Changing a nanobody against dihydrofolate reductase

The target is dihydrofolate reductase: MLGLIWAQGHDRAIGRDGAMAWHVPEDMAFFRTMTTGHPVIMGRKTWESLGEKYRPLPGRQNIVVTRNPGYFANGALLAPSVEEAYSLARMSAKAATGEDDPLVWVMGGGQIYAAALELADGVVVTDIDLEVPGADTFAPHIPFDWETVSSDPERGWHTSTNGTRYRMSVYRKKRSGFNPGGQIGH

The starting binder is a nanobody, numbered sequentially along its chain: QVQLQESGGGLVQAGGSLRLSCAASGRTLILDPTGWFRQAPGKEREFVAAIGPFGISTNYADSVKGRFTISRDNAKNTVYLQMNSLKPEDTAVYYCAAKGPTSSGDEYDYWGQGTQVTVSS

Every structure and outcome here comes from computation, with none measured in an experiment.

Q: Consider phenylalanine in place of Leu31 and methionine in place of Thr34, both in CDR1 of a binder with no reliable pose so far. Does predicted binding rise, fall or hold?

A: It rises greatly, and this variant becomes the incumbent. Phe31 lies against the target's Met1, Gly3, Leu103, Trp105, Asp121, Gly122 and Val170, while the binder's Met34 makes no lasting contact. The ring plausibly anchors the loop on a largely nonpolar patch, though neither change is tested alone.

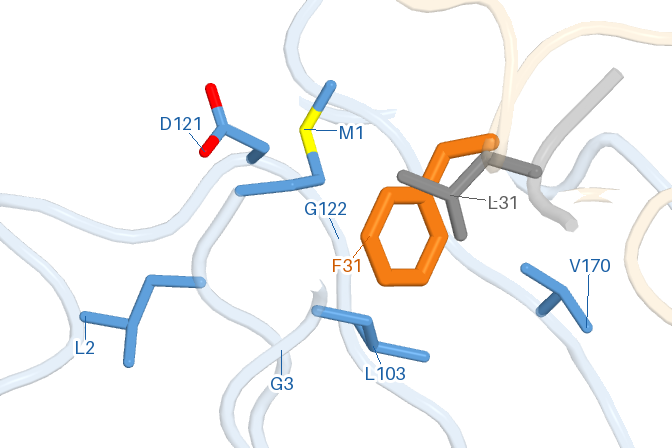
Phenylalanine (orange) in place of Leu31 (gray), with target residues (blue) including Met1, Leu103 and Val170. Here and below, any dashes link polar atoms that lie close in one sampled model; the description keeps to bonds found in a majority of the models.

Q: The binder's Thr28 touches the target's Met1 and hydrogen-bonds to its Asp101, while Ile56 in CDR2 rests on the target's Phe30, Asp152 and Val170. Could serine in place of Thr28, with glycine in place of Ile56, weaken the predicted interaction?

A: Yes, sharply, so the incumbent stays. The pose shifts, Ser28 meets the target's Leu103 instead, and Gly56 holds no steady contact. Lost nonpolar packing at either position may be responsible.

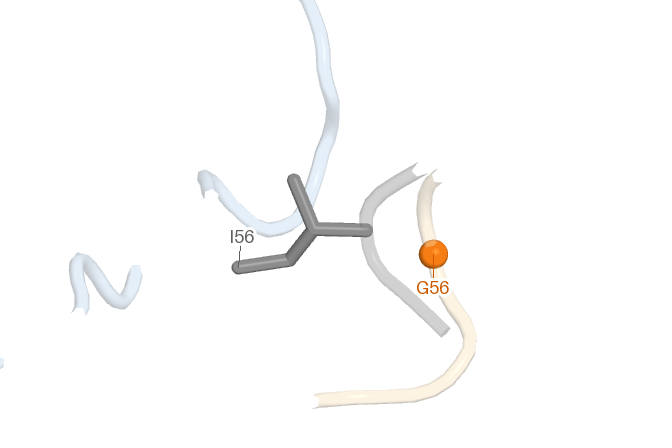
Glycine in place of Ile56, with the old binder overlaid on the new pose and no target residue near enough to draw.

Q: In CDR1, Arg27 sits near the target's like-charged Arg175, and Asp32 forms a salt bridge with its Arg172. Is a variant with asparagine in place of Arg27 and tyrosine in place of Asp32 predicted to bind more strongly or more weakly?

A: Far more weakly, and it is dropped. No dependable pose remains. Losing the salt bridge may outweigh any relief from repulsion, but the pair does not separate these effects.

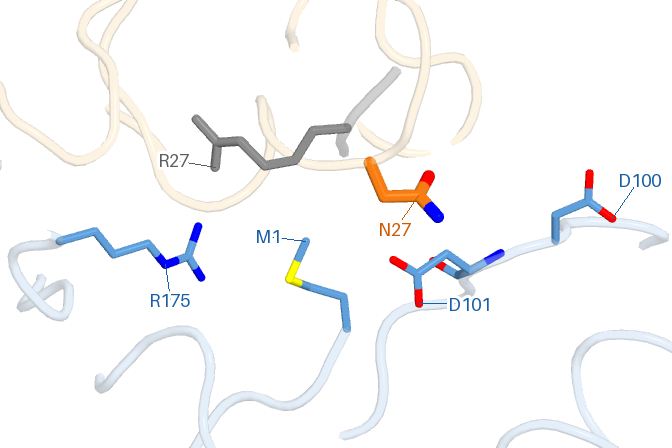
Asparagine in place of Arg27, overlaid on the earlier pose near the target's Met1, Asp100, Asp101 and Arg175.

Q: Pro101 in CDR3 rests against the target's Arg175, and their backbones share a hydrogen bond. What is your verdict on alanine in place of Pro101: a help, a hindrance or neither for predicted binding?

A: Neither, really, and proline stays. Ala101 only grazes the target's Arg172 and Arg175, which suggests that proline's contacts here contribute little.

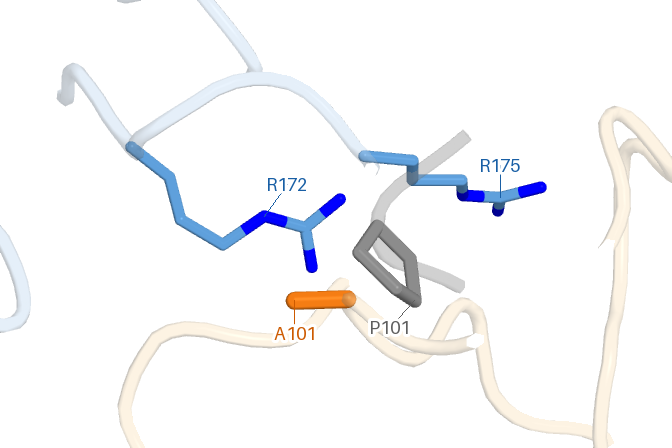
Alanine in place of Pro101, beside the target's Arg172 and Arg175.

Q: Pro33 in CDR1 contacts the target's Val149. How does modelled binding shift, if at all, with isoleucine in place of Pro33?

A: It shifts downward, so proline is kept. The binder adopts a different pose, with Ile33 against the target's Thr33. Proline restricts the backbone, and may hold CDR1 in a shape that a nonpolar side chain alone cannot maintain.

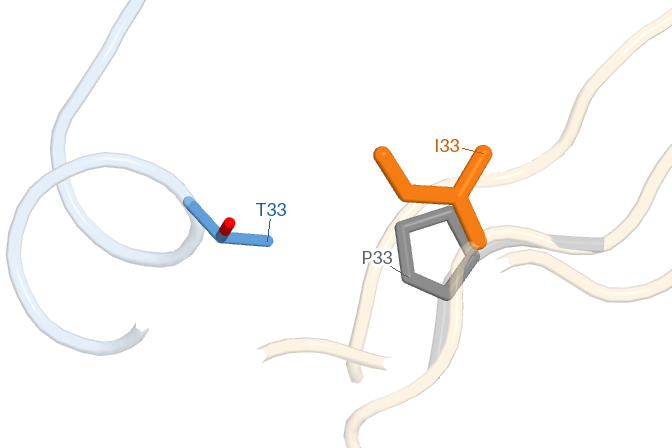
Isoleucine in place of Pro33 by the target's Thr33, with the old binder overlaid on the new pose.

Q: Ser57 in CDR2 hydrogen-bonds to the target's Ser150. Does threonine in place of Ser57 push the predicted affinity up or down?

A: Down, and serine stays. Thr57 keeps the bond and adds contact with the target's Asp152, but the binder's Ile56 loses the target's Val170. The branched side chain may nudge its neighbour off a more useful contact.

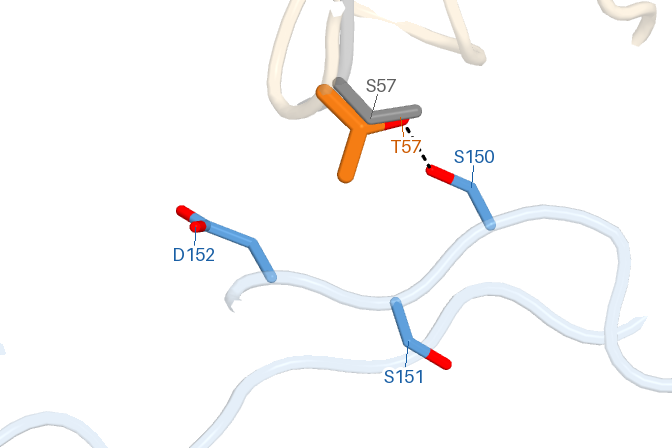
Threonine in place of Ser57, with the target's Ser150, Ser151 and Asp152.

Q: Consider alanine in place of Thr28, which touches the target's Met1 and hydrogen-bonds to its Asp101. Is this expected to raise, lower or preserve binding?

A: It is expected to lower it greatly, and is set aside. Ala28 has no hydroxyl for the bond and only brushes Met1. In CDR2, Pro53 trades the target's Val149 for Ser150, while Phe54 and Ile56 lose the target's Leu103 and Val170, respectively. Threonine seems to help seat the whole binder.

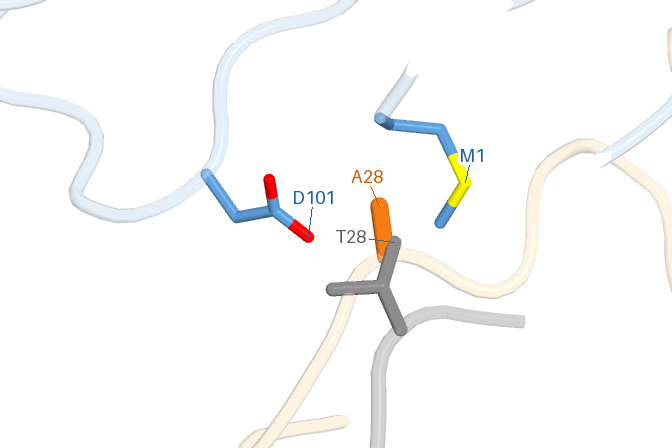
Alanine in place of Thr28, near the target's Met1 and Asp101.

Q: The binder's Phe31 covers the target patch around Met1, Trp105 and Val170, and Pro33 meets the target's Val149. Could threonine in place of Phe31, with serine in place of Pro33, weaken the modelled interaction?

A: Yes, severely, and neither is kept. The variant has no credible pose. Small polar side chains probably cover these nonpolar surfaces poorly, though the blame cannot be divided.

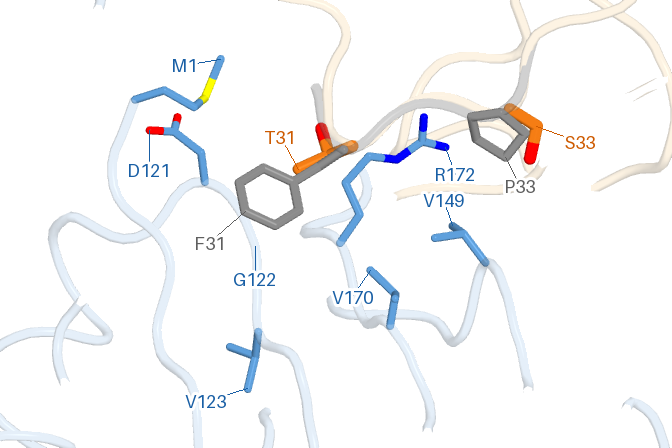
Threonine in place of Phe31 and serine in place of Pro33, overlaid on the earlier pose near the target's Met1, Val149 and Val170.

Q: The binder's Asp32 pairs with the target's Arg172. Is glutamine in place of Asp32 predicted to strengthen or weaken binding?

A: It is predicted to weaken it greatly, so aspartate stays. The model finds no convincing pose. Glutamine can hydrogen-bond but is longer and uncharged, suggesting that a short, negative partner for Arg172 matters.

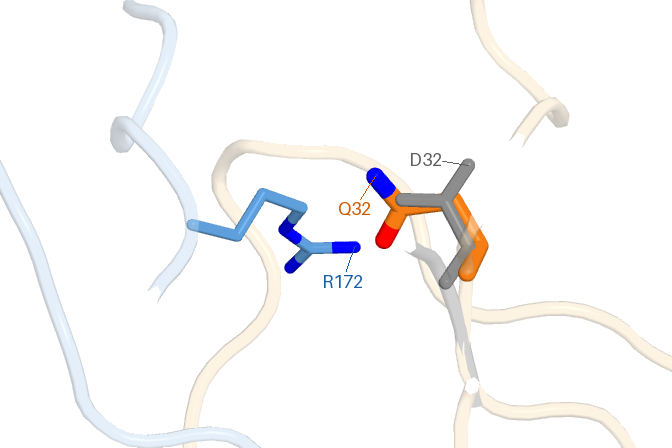
Glutamine in place of Asp32, overlaid on the earlier pose by the target's Arg172.

Q: The binder's Phe31 touches the target's Met1, Gly3, Leu103, Trp105, Asp121, Gly122 and Val170. Would you call tyrosine in place of Phe31 a help, a hindrance or neither for predicted binding?

A: A major hindrance, and phenylalanine stays. The pose becomes unreliable. Tyrosine adds only a hydroxyl, so this site may lack either room or a bonding partner for it.

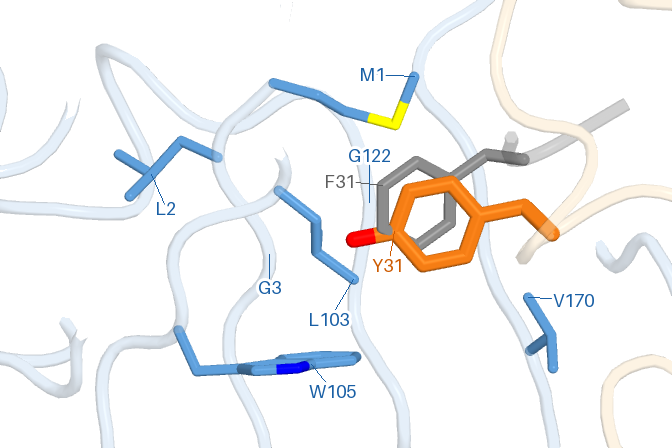
Tyrosine in place of Phe31, with target residues including Met1, Leu103, Trp105 and Val170.

Q: The binder's Ser57 bonds to the target's Ser150, and Thr102 in CDR3 grazes its Arg175. Can you tell how computed binding shifts with histidine in place of Ser57 and tyrosine in place of Thr102?

A: It hardly shifts, and the incumbent stands. His57 meets the target's Glu154, and Tyr102 its Arg175, Ser176 and Asn179. The bond to Ser150 goes, as does a backbone hydrogen bond between the binder's Lys99 and the target's Arg172. Gains and losses may cancel.

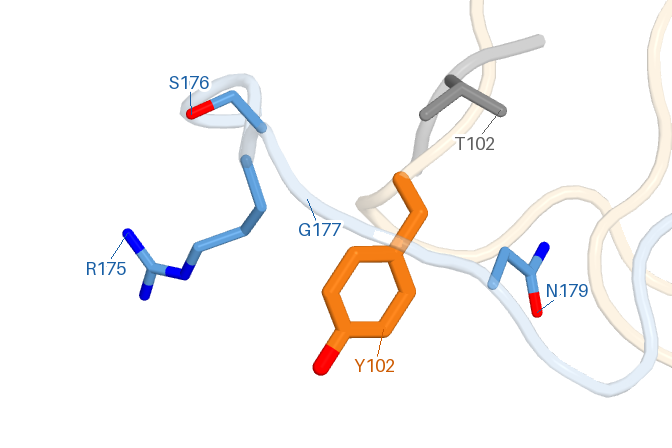
Tyrosine in place of Thr102, along the target's Arg175, Ser176, Gly177 and Asn179.

Q: Gly52 in CDR2 makes glancing contact with the target's Ser150. In your opinion, does serine in place of Gly52 push the expected affinity up or down?

A: Up, and this variant becomes the incumbent. Ser52 still only brushes Ser150, so its own contacts do not explain the gain. The binder's Ser57 loses its bond to Ser150, but Phe31 gains a backbone hydrogen bond to the target's Arg172, which the binder's Pro101 now also touches. Serine may steady CDR2 and improve the fit indirectly.

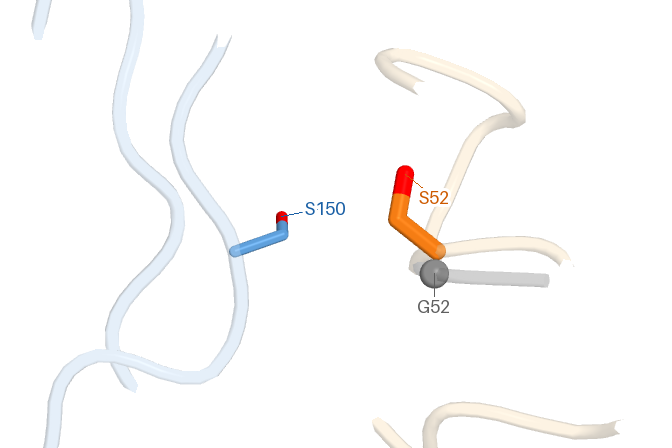
Serine in place of Gly52, beside the target's Ser150.

Q: Consider glycine in place of Asp32, the salt-bridge partner of the target's Arg172, together with arginine in place of Pro101, which contacts the target's Arg172 and Arg175. Does modelled binding rise, fall or hold?

A: It falls steeply, and both are discarded. Gly32 and Arg101 make only faint contacts, and a new salt bridge from the binder's Arg27 to the target's Asp101 does not compensate. Removing a negative charge while adding a positive one probably suits this basic patch badly.

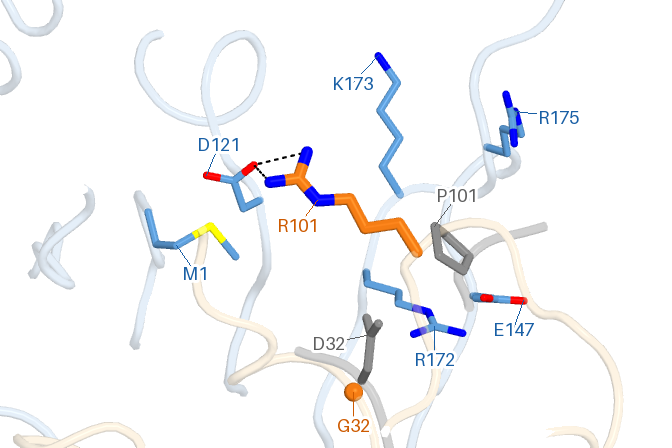
Arginine in place of Pro101 and glycine in place of Asp32, with target residues including Arg172, Lys173 and Arg175.

Q: Gly100 in CDR3 hydrogen-bonds through its backbone to the target's Arg172. Could alanine in place of Gly100 weaken the predicted interaction?

A: Unlikely; it should stay similar, and glycine is retained. Ala100 makes the same bond, which needs no side chain, and the added methyl group seems to fit.

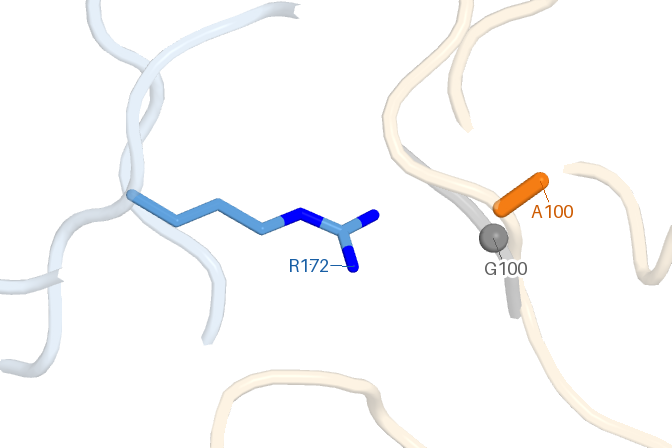
Alanine in place of Gly100, by the target's Arg172.

Q: Phe54 in CDR2 nestles against the target's Met34, Leu103, Trp105 and Val124, while the binder's Thr102 rests on the target's Arg175. Is a variant with tyrosine in place of Phe54 and isoleucine in place of Thr102 predicted to strengthen or weaken binding?

A: It is predicted to weaken it drastically, and the incumbent remains. No trustworthy pose emerges. A hydroxyl among nonpolar residues is a plausible cause, but Ile102 may contribute too.

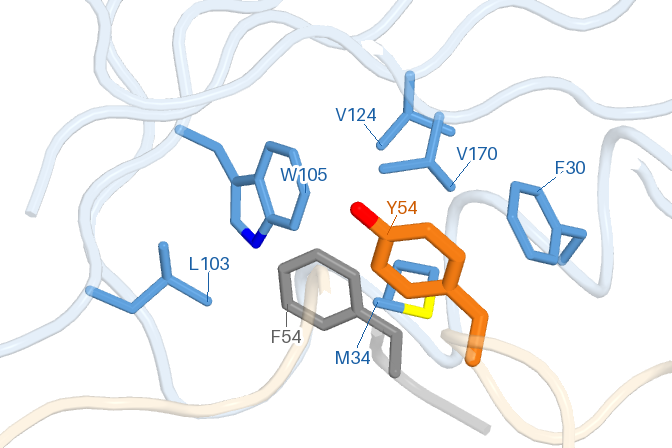
Tyrosine in place of Phe54, with target residues including Met34, Leu103, Trp105 and Val124.

Q: The binder's Pro33 lies against the target's Val149. What is your verdict on glycine in place of Pro33: a help, a hindrance or neither for computed binding?

A: A large hindrance, so proline stays. Gly33 scarcely reaches Val149, and the target's Arg172 loses its backbone bonds from the binder's Phe31 and Lys99 and its contact with Pro101. As with isoleucine, losing proline's constraint may unsettle the loop.

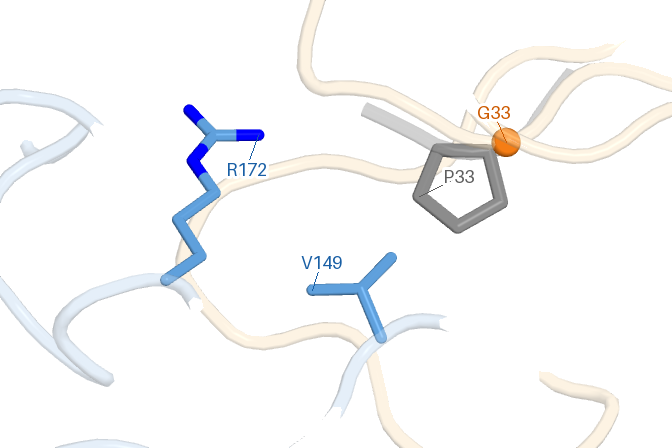
Glycine in place of Pro33, near the target's Val149 and Arg172.

Q: In the incumbent, Thr28 leans on the target's Met1. How does predicted binding shift, if at all, with tyrosine in place of Thr28?

A: It shifts downward, and threonine is kept. Tyr28 reaches the target's Met1, Glu99 and Asp101, but the binder's Phe54 loses the target's Leu103, and its Pro101 loses Arg172. A bulky ring, like the smaller alanine, may seat the binder less well.

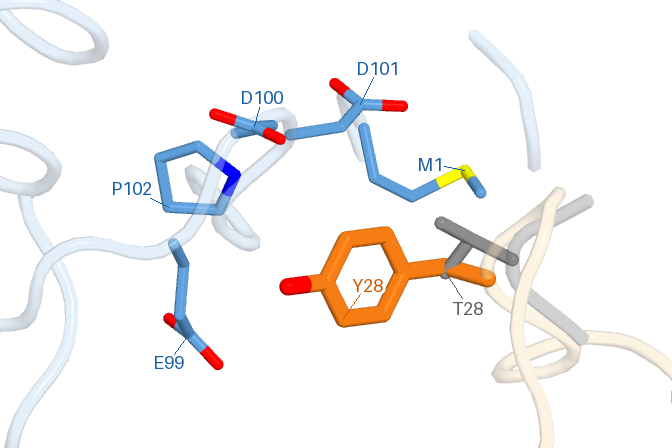
Tyrosine in place of Thr28, with target residues including Met1, Glu99 and Asp101.

Q: Pro53 in CDR2 contacts the target's Val149 and Val170. Do you think alanine in place of Pro53 pushes the modelled affinity up or down?

A: Far down, and it is not adopted. Ala53 keeps only Val170. Neighbouring CDR2 residues find new contacts, but the binder's Phe31 loses Val170, and its Lys99 and Pro101 lose their hold on the target's Arg172. Proline probably supplies both packing and loop shape.

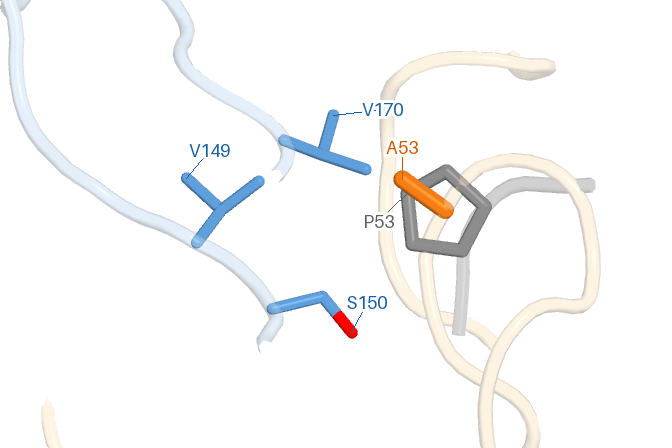
Alanine in place of Pro53, with the target's Val149, Ser150 and Val170.

The best design carries phenylalanine in place of Leu31, methionine in place of Thr34 and serine in place of Gly52. It is predicted to bind far better than the starting nanobody, with moderate confidence in the modelled interface.

Its sequence is: QVQLQESGGGLVQAGGSLRLSCAASGRTLIFDPMGWFRQAPGKEREFVAAISPFGISTNYADSVKGRFTISRDNAKNTVYLQMNSLKPEDTAVYYCAAKGPTSSGDEYDYWGQGTQVTVSS

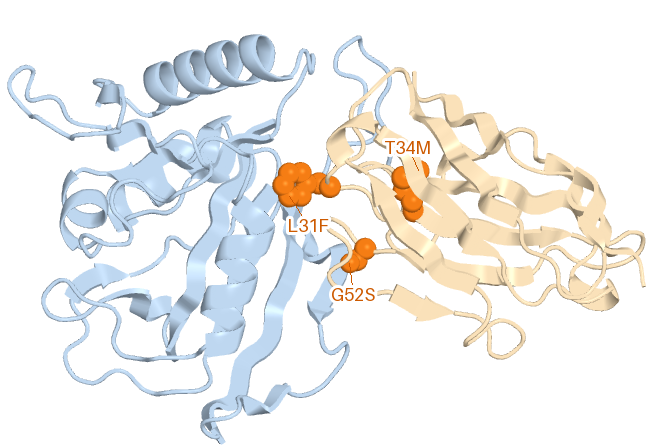
The final complex, with the target pale blue, the binder pale orange and side chains that differ from the start as orange spheres.

The predictions favor a binder that covers the target's nonpolar surface while engaging its Arg172. Phenylalanine suits binder position 31, against the target's Met1, Gly122 and Val170. Phe54 and Ile56 extend the packing toward the target's Trp105 and Phe30, although neither is changed alone. Position 32 appears to need a short acidic side chain for Arg172, supported by backbone hydrogen bonds from binder positions 31, 99 and 100.

They also favor prolines at binder positions 33 and 53 over the target's Val149, threonine at 28 against its Met1, and serine at 52. Alanine is tolerated at 100 or 101, without benefit. They disfavor a hydroxyl on the ring at 31 and possibly 54, loss of the charge at 32, replacement of either proline at 33 or 53, a smaller or much bulkier residue at 28, and threonine at 57.